# Variants of a minibinder against a family 2 glycosyltransferase

The target is a glycosyltransferase family 2 protein from Enterobacterales.

Target sequence: MKKISIIIPVYNVEKYIEECITSLLSQSYHNYEIIIVNDDTQDASIDKIRYLIDCNSNIKLVEKENGGLSSARNFGLKYATGEFITFVDSDDFIDKDFLKLMISAIGDADICSCGYKEVNEEGQFIRQRNNVFFATDDLFGKAIECINIIPNAWGKVYRKELFNDIKYPEGMLFEDYAVLYQLSYGKKIVFQDNALYNYRIRSGSIMRDFNNNIIDHKFIILNEIYNFLNKNKIYHKYKNNYSTAYIY

Starting binder sequence: SEPLQDKHFRVTFEYYKKAMEKGVAPEKRTEAMNRIQAELRKIRRGEVTEEELDEFLEEIEELLS

Predicted complex (target, then binder):
Amino acid sequence: MKKISIIIPVYNVEKYIEECITSLLSQSYHNYEIIIVNDDTQDASIDKIRYLIDCNSNIKLVEKENGGLSSARNFGLKYATGEFITFVDSDDFIDKDFLKLMISAIGDADICSCGYKEVNEEGQFIRQRNNVFFATDDLFGKAIECINIIPNAWGKVYRKELFNDIKYPEGMLFEDYAVLYQLSYGKKIVFQDNALYNYRIRSGSIMRDFNNNIIDHKFIILNEIYNFLNKNKIYHKYKNNYSTAYIY
Amino acid sequence: SEPLQDKHFRVTFEYYKKAMEKGVAPEKRTEAMNRIQAELRKIRRGEVTEEELDEFLEEIEELLS
């Protein structure tokens, strides 16, 4: 029976964390462990779930100095013992059958990706988003473009070995996009039609800031993709996908 | 001869990288990137000659100087 390690970064989520963890404990698939990564939260996030940690032997709490989302994901990966990895953000929650349907769909593939539902701060449904791709698509090329496939680290189940040599970039915006092409190169990705992940829209998450950090981070990622394509001598094959990503 | 799209990438990457290293004003770097993206759209549509690209690249170099 395939074991899944669920990695949960925690920082300033006291309002949402109990719902998140409860959704993990209610899963219809049972062969999993929960790795809660405390990124040095200063609020009551951990206190709110202490009773759940104490009552469930499959929950492991690990502590680190504050370093942000990528740092917490990379840290949690070091404690993972499962054959498969899934990331769940601590202000989100997953449907009852998320693990079951995702592990069933992945088969012998390297990654399974599902759609997601946007929910408001109270957890009420707003809309659904799905991956859009065709059987003739080159999935690595689509990962570079990042237009019709969901780039987020969450809403996916990955083979753990993918992270042997791949780390999330720390201190960067768009960290998910920054590694998606690396995770997909030479790998098999399958898609689950159900929208099994619930992404919470919070009022403070609106990105209206057109400051240079957004543009600089995009440039850095595009330059890294360019270098990756040239190093592997495949730029000629993917140059149209690359230029499409550049424009968006 | 080098395809215009490849020349555009090669030259503008170098200009923008240097601008970041020198600490060129954030608003100038943002304006430059927006113009760089718009020019690439024109190149993909076949709307740019090599002479026009050279003029554009000079404008970007000046903006980021």

Every complex described here is modeled, and every binding outcome is a prediction rather than a measurement.

## 1. Positions 33 and 37

Should the binder carry M to I at position 33 and Q to H at position 37, its predicted affinity will fall below that of the starting design. In the binder's second helix, M33 lies against target I215, F219 and Y246, while Q37 hydrogen-bonds to the backbone of Y246. The variant cannot be placed reliably on the target, so neither mutation can be singled out. Both are dropped.

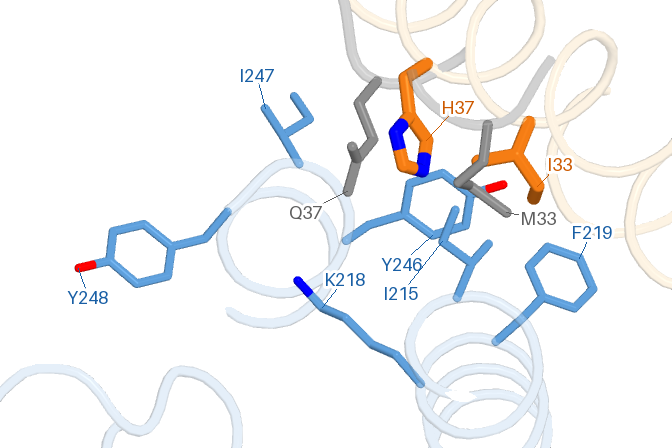
M to I at position 33 and Q to H at position 37 near target I215, F219 and Y246, with old side chains gray, new ones orange and target residues blue. Only one of the repeated predictions is pictured each time, with dashes for its possible hydrogen bonds; the text follows the consensus of the predictions, so the two can differ.

## 2. Position 9

For binding to the target, F to L at position 9 is predicted to be neutral. Leucine at this first-helix site meets target Y242, S243 and Y246 just as phenylalanine does, which suggests that the ring is not essential here. Binder Q5 also gains contact with target S243, and binder T12 hydrogen-bonds to Y246, without a net benefit. F9 stays.

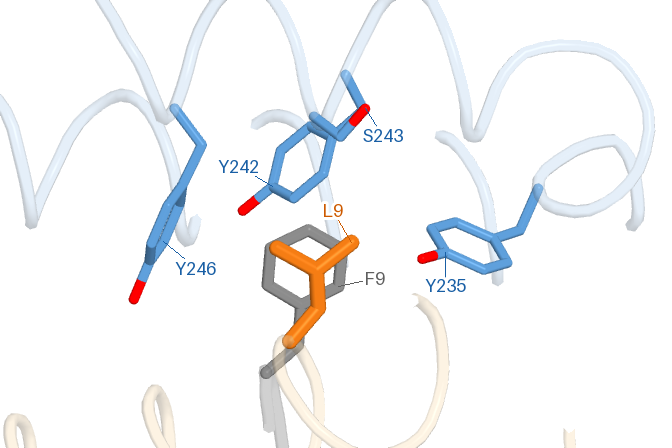
F to L at position 9, beside target Y235, Y242, S243 and Y246.

## 3. Positions 6 and 20

In the variant with D to N at position 6 and M to W at position 20, modeled binding is weaker than in the starting design. Along the first helix, binder D6 hydrogen-bonds to target Y235, and M20 rests against target D216 and F219. The lost charge or the bulky indole could be responsible, but the variant's placement is too uncertain to tell. Neither mutation is kept.

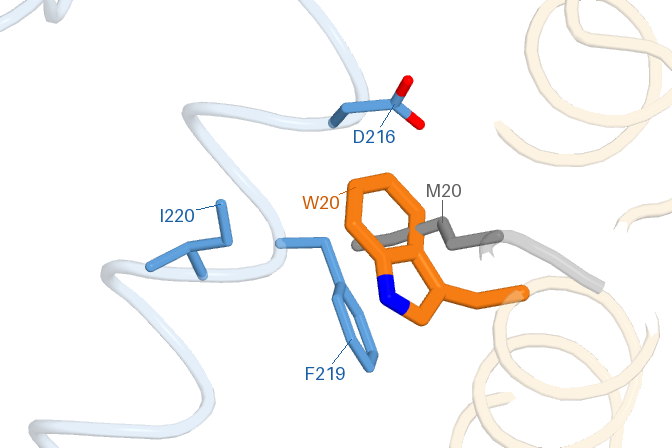
M to W at position 20, beside target D216, F219 and I220.

## 4. Positions 20 and 29

Changing M to I at position 20 and R to T at position 29 seems to hurt predicted binding. Both original residues meet target D216, M20 by packing and R29 through a salt bridge from the second helix. Short, neutral threonine cannot form that bridge, although branched isoleucine may also fit poorly. The model offers no dependable arrangement to examine, and the starting design stands.

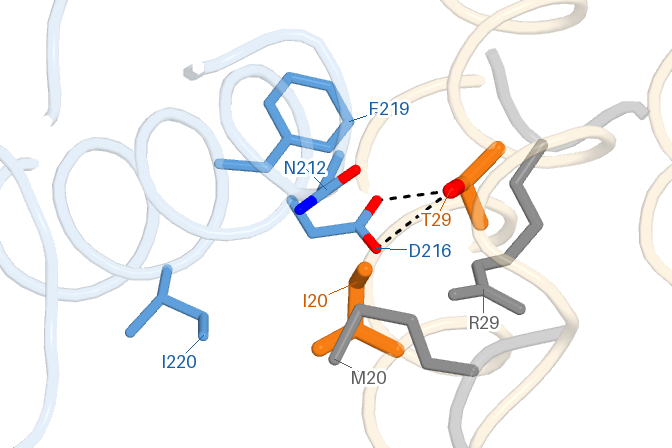
M to I at position 20 and R to T at position 29, near target N212, D216, F219 and I220.

## 5. Positions 33 and 40

Should the binder carry M to D at position 33 and L to I at position 40, its affinity is expected to fall. Binder M33 covers a largely hydrophobic patch, and L40 meets target S243, Y246 and I247. Burying a carboxylate beside target I215 and F219 would plausibly be costly, but the variant has no well-defined binding geometry and the aspartate is not tested alone. Both mutations are set aside.

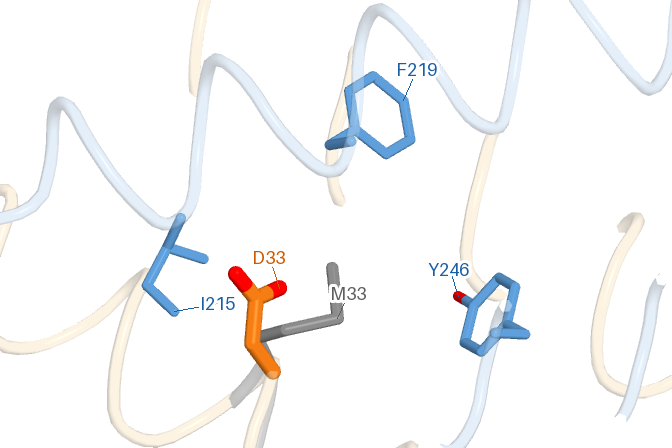
M to D at position 33, laid onto the earlier design's pose beside target I215, F219 and Y246.

## 6. Position 36

For binding to the target, I to M at position 36 is predicted to be beneficial. Both side chains reach from the second helix to target Y246, but the surrounding contacts shift. Binder H8 now touches that tyrosine and T12 hydrogen-bonds to it, while M33 loses touch with it. Binder F13 also gains contact with target N223. Flexible, unbranched methionine may let the helices settle more comfortably around the ring. This variant becomes the best design so far.

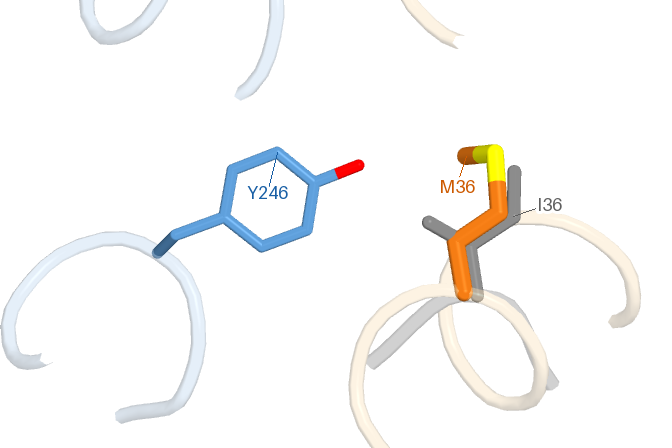
I to M at position 36, beside target Y246.

## 7. Position 40

In the variant with L to V at position 40, computed binding is stronger than in the best design so far. Valine keeps leucine's contacts with target Y246 and I247 but no longer reaches S243. Elsewhere, binder F9 loses target Y235, binder K17 loses target F219, and the hydrogen bond from binder T12 disappears. These losses do not explain the gain, though a smaller side chain may relieve crowding. V40 is carried forward with M36.

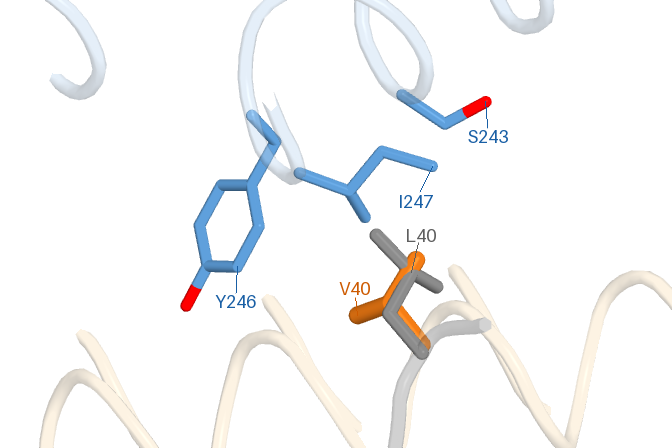
L to V at position 40, beside target S243, Y246 and I247.

## 8. Positions 5 and 37

Changing Q to H at position 5 and Q to M at position 37 seems to hurt binding in the model. Position 5, early in the first helix, only grazes the target with either residue. Binder M37 still lies against target Y246 and I247, but glutamine's hydrogen bond to the Y246 backbone is gone. That loss is the likelier cause, though the pairing leaves it unproven. A contact gained between binder Y16 and target I215 does not compensate, and neither mutation is kept.

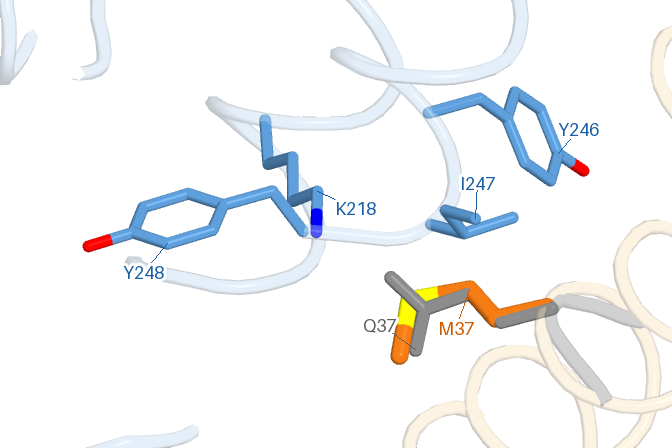
Q to M at position 37, near target K218, Y246, I247 and Y248.

## 9. Position 37

Should the binder carry Q to A at position 37, its predicted affinity will drop. Alanine touches target Y246 but gives up both the backbone hydrogen bond and the contact with I247. Added packing of binder T30 against target I215, and of binder M36 against Y246, does not make up the difference. This single mutation suggests that the site needs reach and a hydrogen-bonding group. Q37 stays.

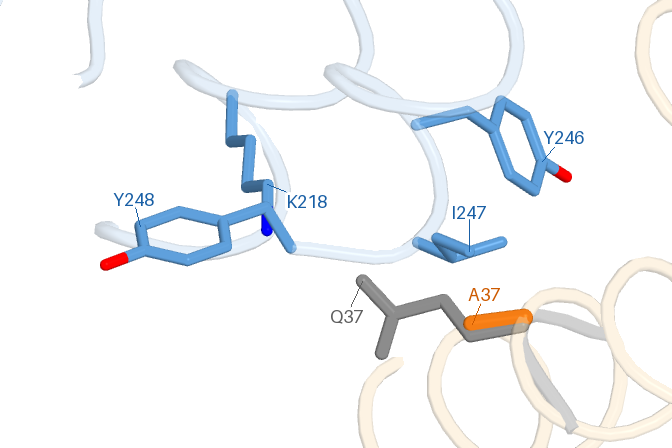
Q to A at position 37, near target K218, Y246, I247 and Y248.

## 10. Position 44

For binding to the target, R to F at position 44 is predicted to be severely detrimental. Late in the second helix, arginine hydrogen-bonds to target S243 and T244 and leans against I247. Phenylalanine does none of this and merely brushes target N240. A rigid, nonpolar ring appears ill suited to this hydroxyl-bearing surface, although the lost bonds alone may not account for so large a decline. The mutation is rejected.

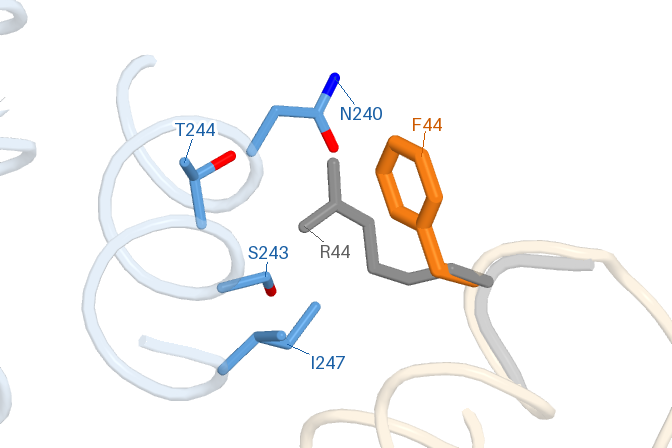
R to F at position 44, near target N240, S243, T244 and I247.

## 11. Positions 5 and 13

In the variant with Q to M at position 5 and F to L at position 13, predicted binding is stronger than in the best design so far. Methionine settles against target S243, which glutamine only skims. In the same helix, leucine retains target F219, N223 and Y226 while releasing L222 and Y246.

Binder D6 gains a salt bridge to target K239, binder F9 regains target Y235, and binder T12 again hydrogen-bonds to target Y246. The first helix may therefore sit better as a whole, but the credit cannot be divided between the mutations. Both are carried forward.

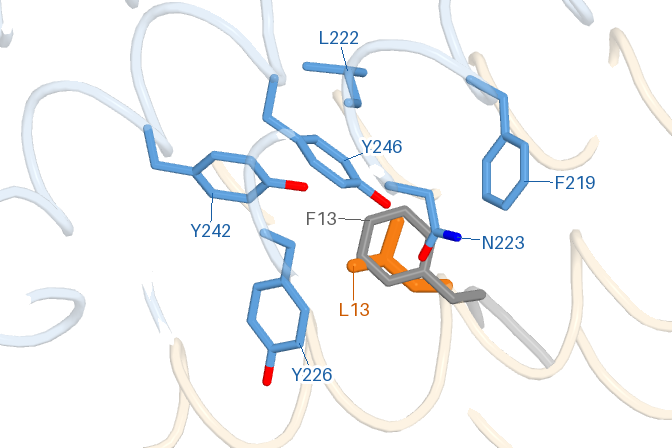
F to L at position 13, among target F219, L222, N223, Y226 and Y246.

## 12. Position 37

The change from Q to R at position 37 seems to do nothing to predicted binding. Arginine reproduces glutamine's hydrogen bond to the target Y246 backbone, along with its packing against Y246 and I247. Taken with the alanine result, this suggests that a long hydrogen-bond donor serves here whether charged or neutral. Q37 is retained.

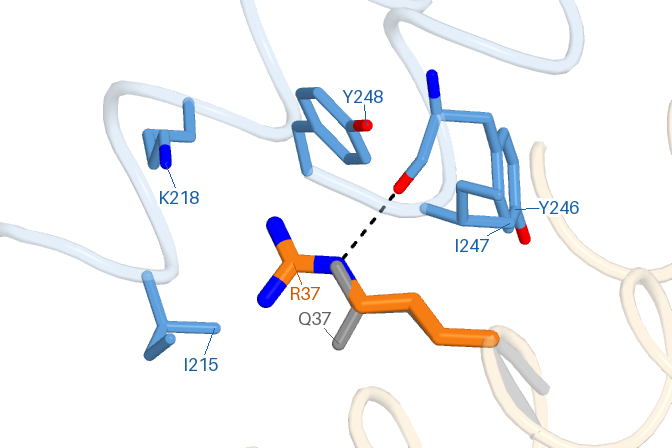
Q to R at position 37, near target K218, Y246, I247 and Y248.

## 13. Position 44

Should the binder carry R to L at position 44, its computed affinity will hold steady. In the best design so far, arginine hydrogen-bonds to target T244. Leucine loses this bond and only glances off I247, while binder M5 slips away from target S243. The bond thus looks dispensable in this setting, and the penalty in step 10 may reflect phenylalanine's shape or arginine's larger role in that earlier design. R44 stays.

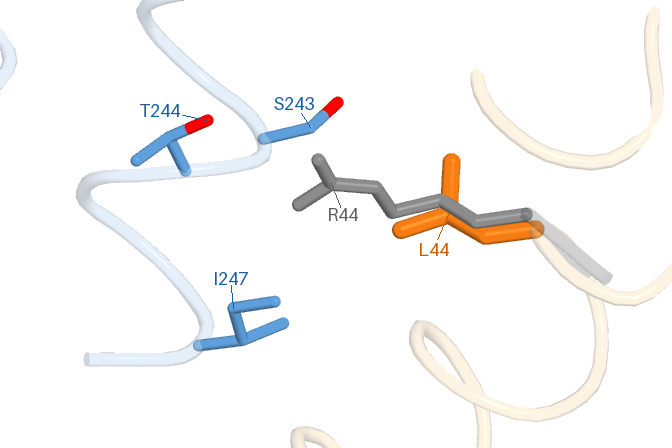
R to L at position 44, beside target S243, T244 and I247.

## 14. Positions 9 and 44

For binding to the target, F to L at position 9 together with R to N at position 44 is predicted to be detrimental. Binder F9 now spans target Y226, Y235, Y242, S243 and Y246, whereas leucine reaches only Y242 and Y246. Asparagine makes no lasting contact, and binder H8 loses target Y246. The ring may matter more than it does in step 2, but the mutation at position 44 could also contribute. Neither is kept.

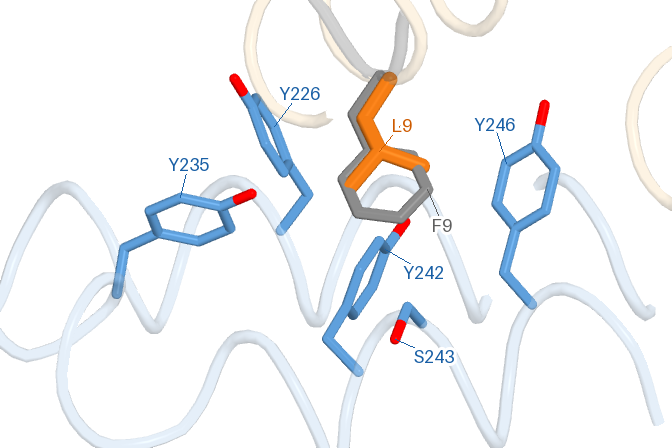
F to L at position 9, among target Y226, Y235, Y242, S243 and Y246.

## 15. Position 30

In the variant with T to M at position 30, modeled binding is about as strong as in the best design so far. Early in the second helix, threonine's hydrogen bond to target N212 gives way to hydrophobic contact with target I215. The exchange appears roughly even, and T30 remains.

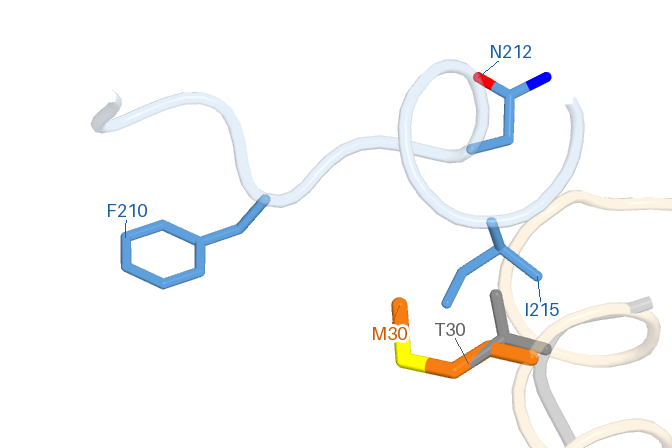
T to M at position 30, near target F210, N212 and I215.

## 16. Positions 29 and 30

Changing R to K at position 29 and T to V at position 30 seems to leave predicted binding unchanged. Lysine preserves the salt bridge to target D216, while valine loses the hydrogen bond to N212 and makes only faint contact with I215. Either positive side chain appears adequate at position 29. Neither mutation is adopted.

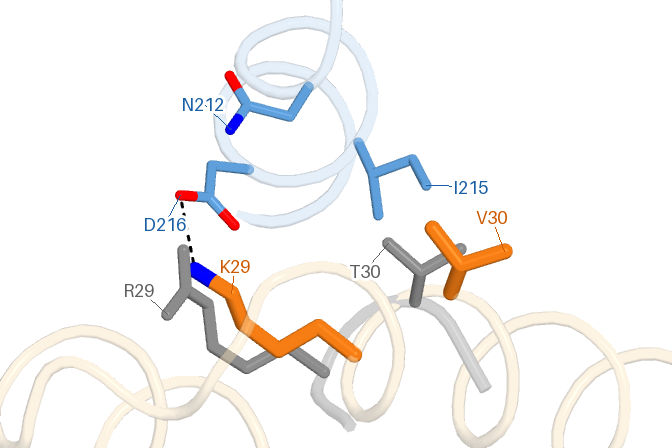
R to K at position 29 and T to V at position 30, near target N212, I215 and D216.

## The best design and what the target favors

The best design overall comes from step 11 and is predicted to bind far better than the starting design, with a confidently modeled interface. It carries Q to M at position 5, F to L at position 13, I to M at position 36 and L to V at position 40.

Final binder sequence: SEPLMDKHFRVTLEYYKKAMEKGVAPEKRTEAMNRMQAEVRKIRRGEVTEEELDEFLEEIEELLS

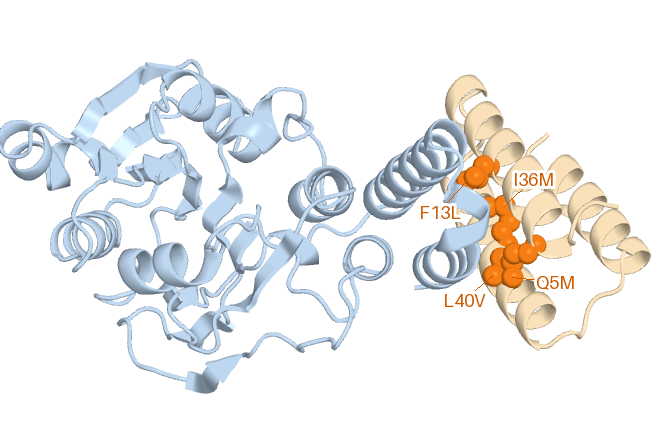
The whole final complex, with the target pale blue, the binder pale orange and the side chains that differ from the start shown as orange spheres.

The predictions favor a hydrophobic binder face fitted to target F219, I247 and the tyrosines around Y246. Fit appears to count for more than bulk: flexible methionine at position 36 and compact valine at position 40 each help as single mutations, while methionine at position 5 and leucine at position 13 help as a pair. Binder F9 spans the tyrosine cluster, and binder M20 and M33 cover target F219.

Around this core, the favored design places a long hydrogen-bond donor at position 37 for the target Y246 backbone, a positive charge at position 29 for target D216, and aspartate at position 6 for target Y235 and K239. Binder T12, Y16 and R41 add hydrogen bonds but are never varied. Position 30 is permissive, and position 44 accepts arginine or leucine.

The predictions argue against alanine at position 37 and, most strongly, phenylalanine at position 44. They also disfavor every variant that replaces binder D6, M20 or M33 or removes the charge at position 29, although that evidence comes only from paired mutations.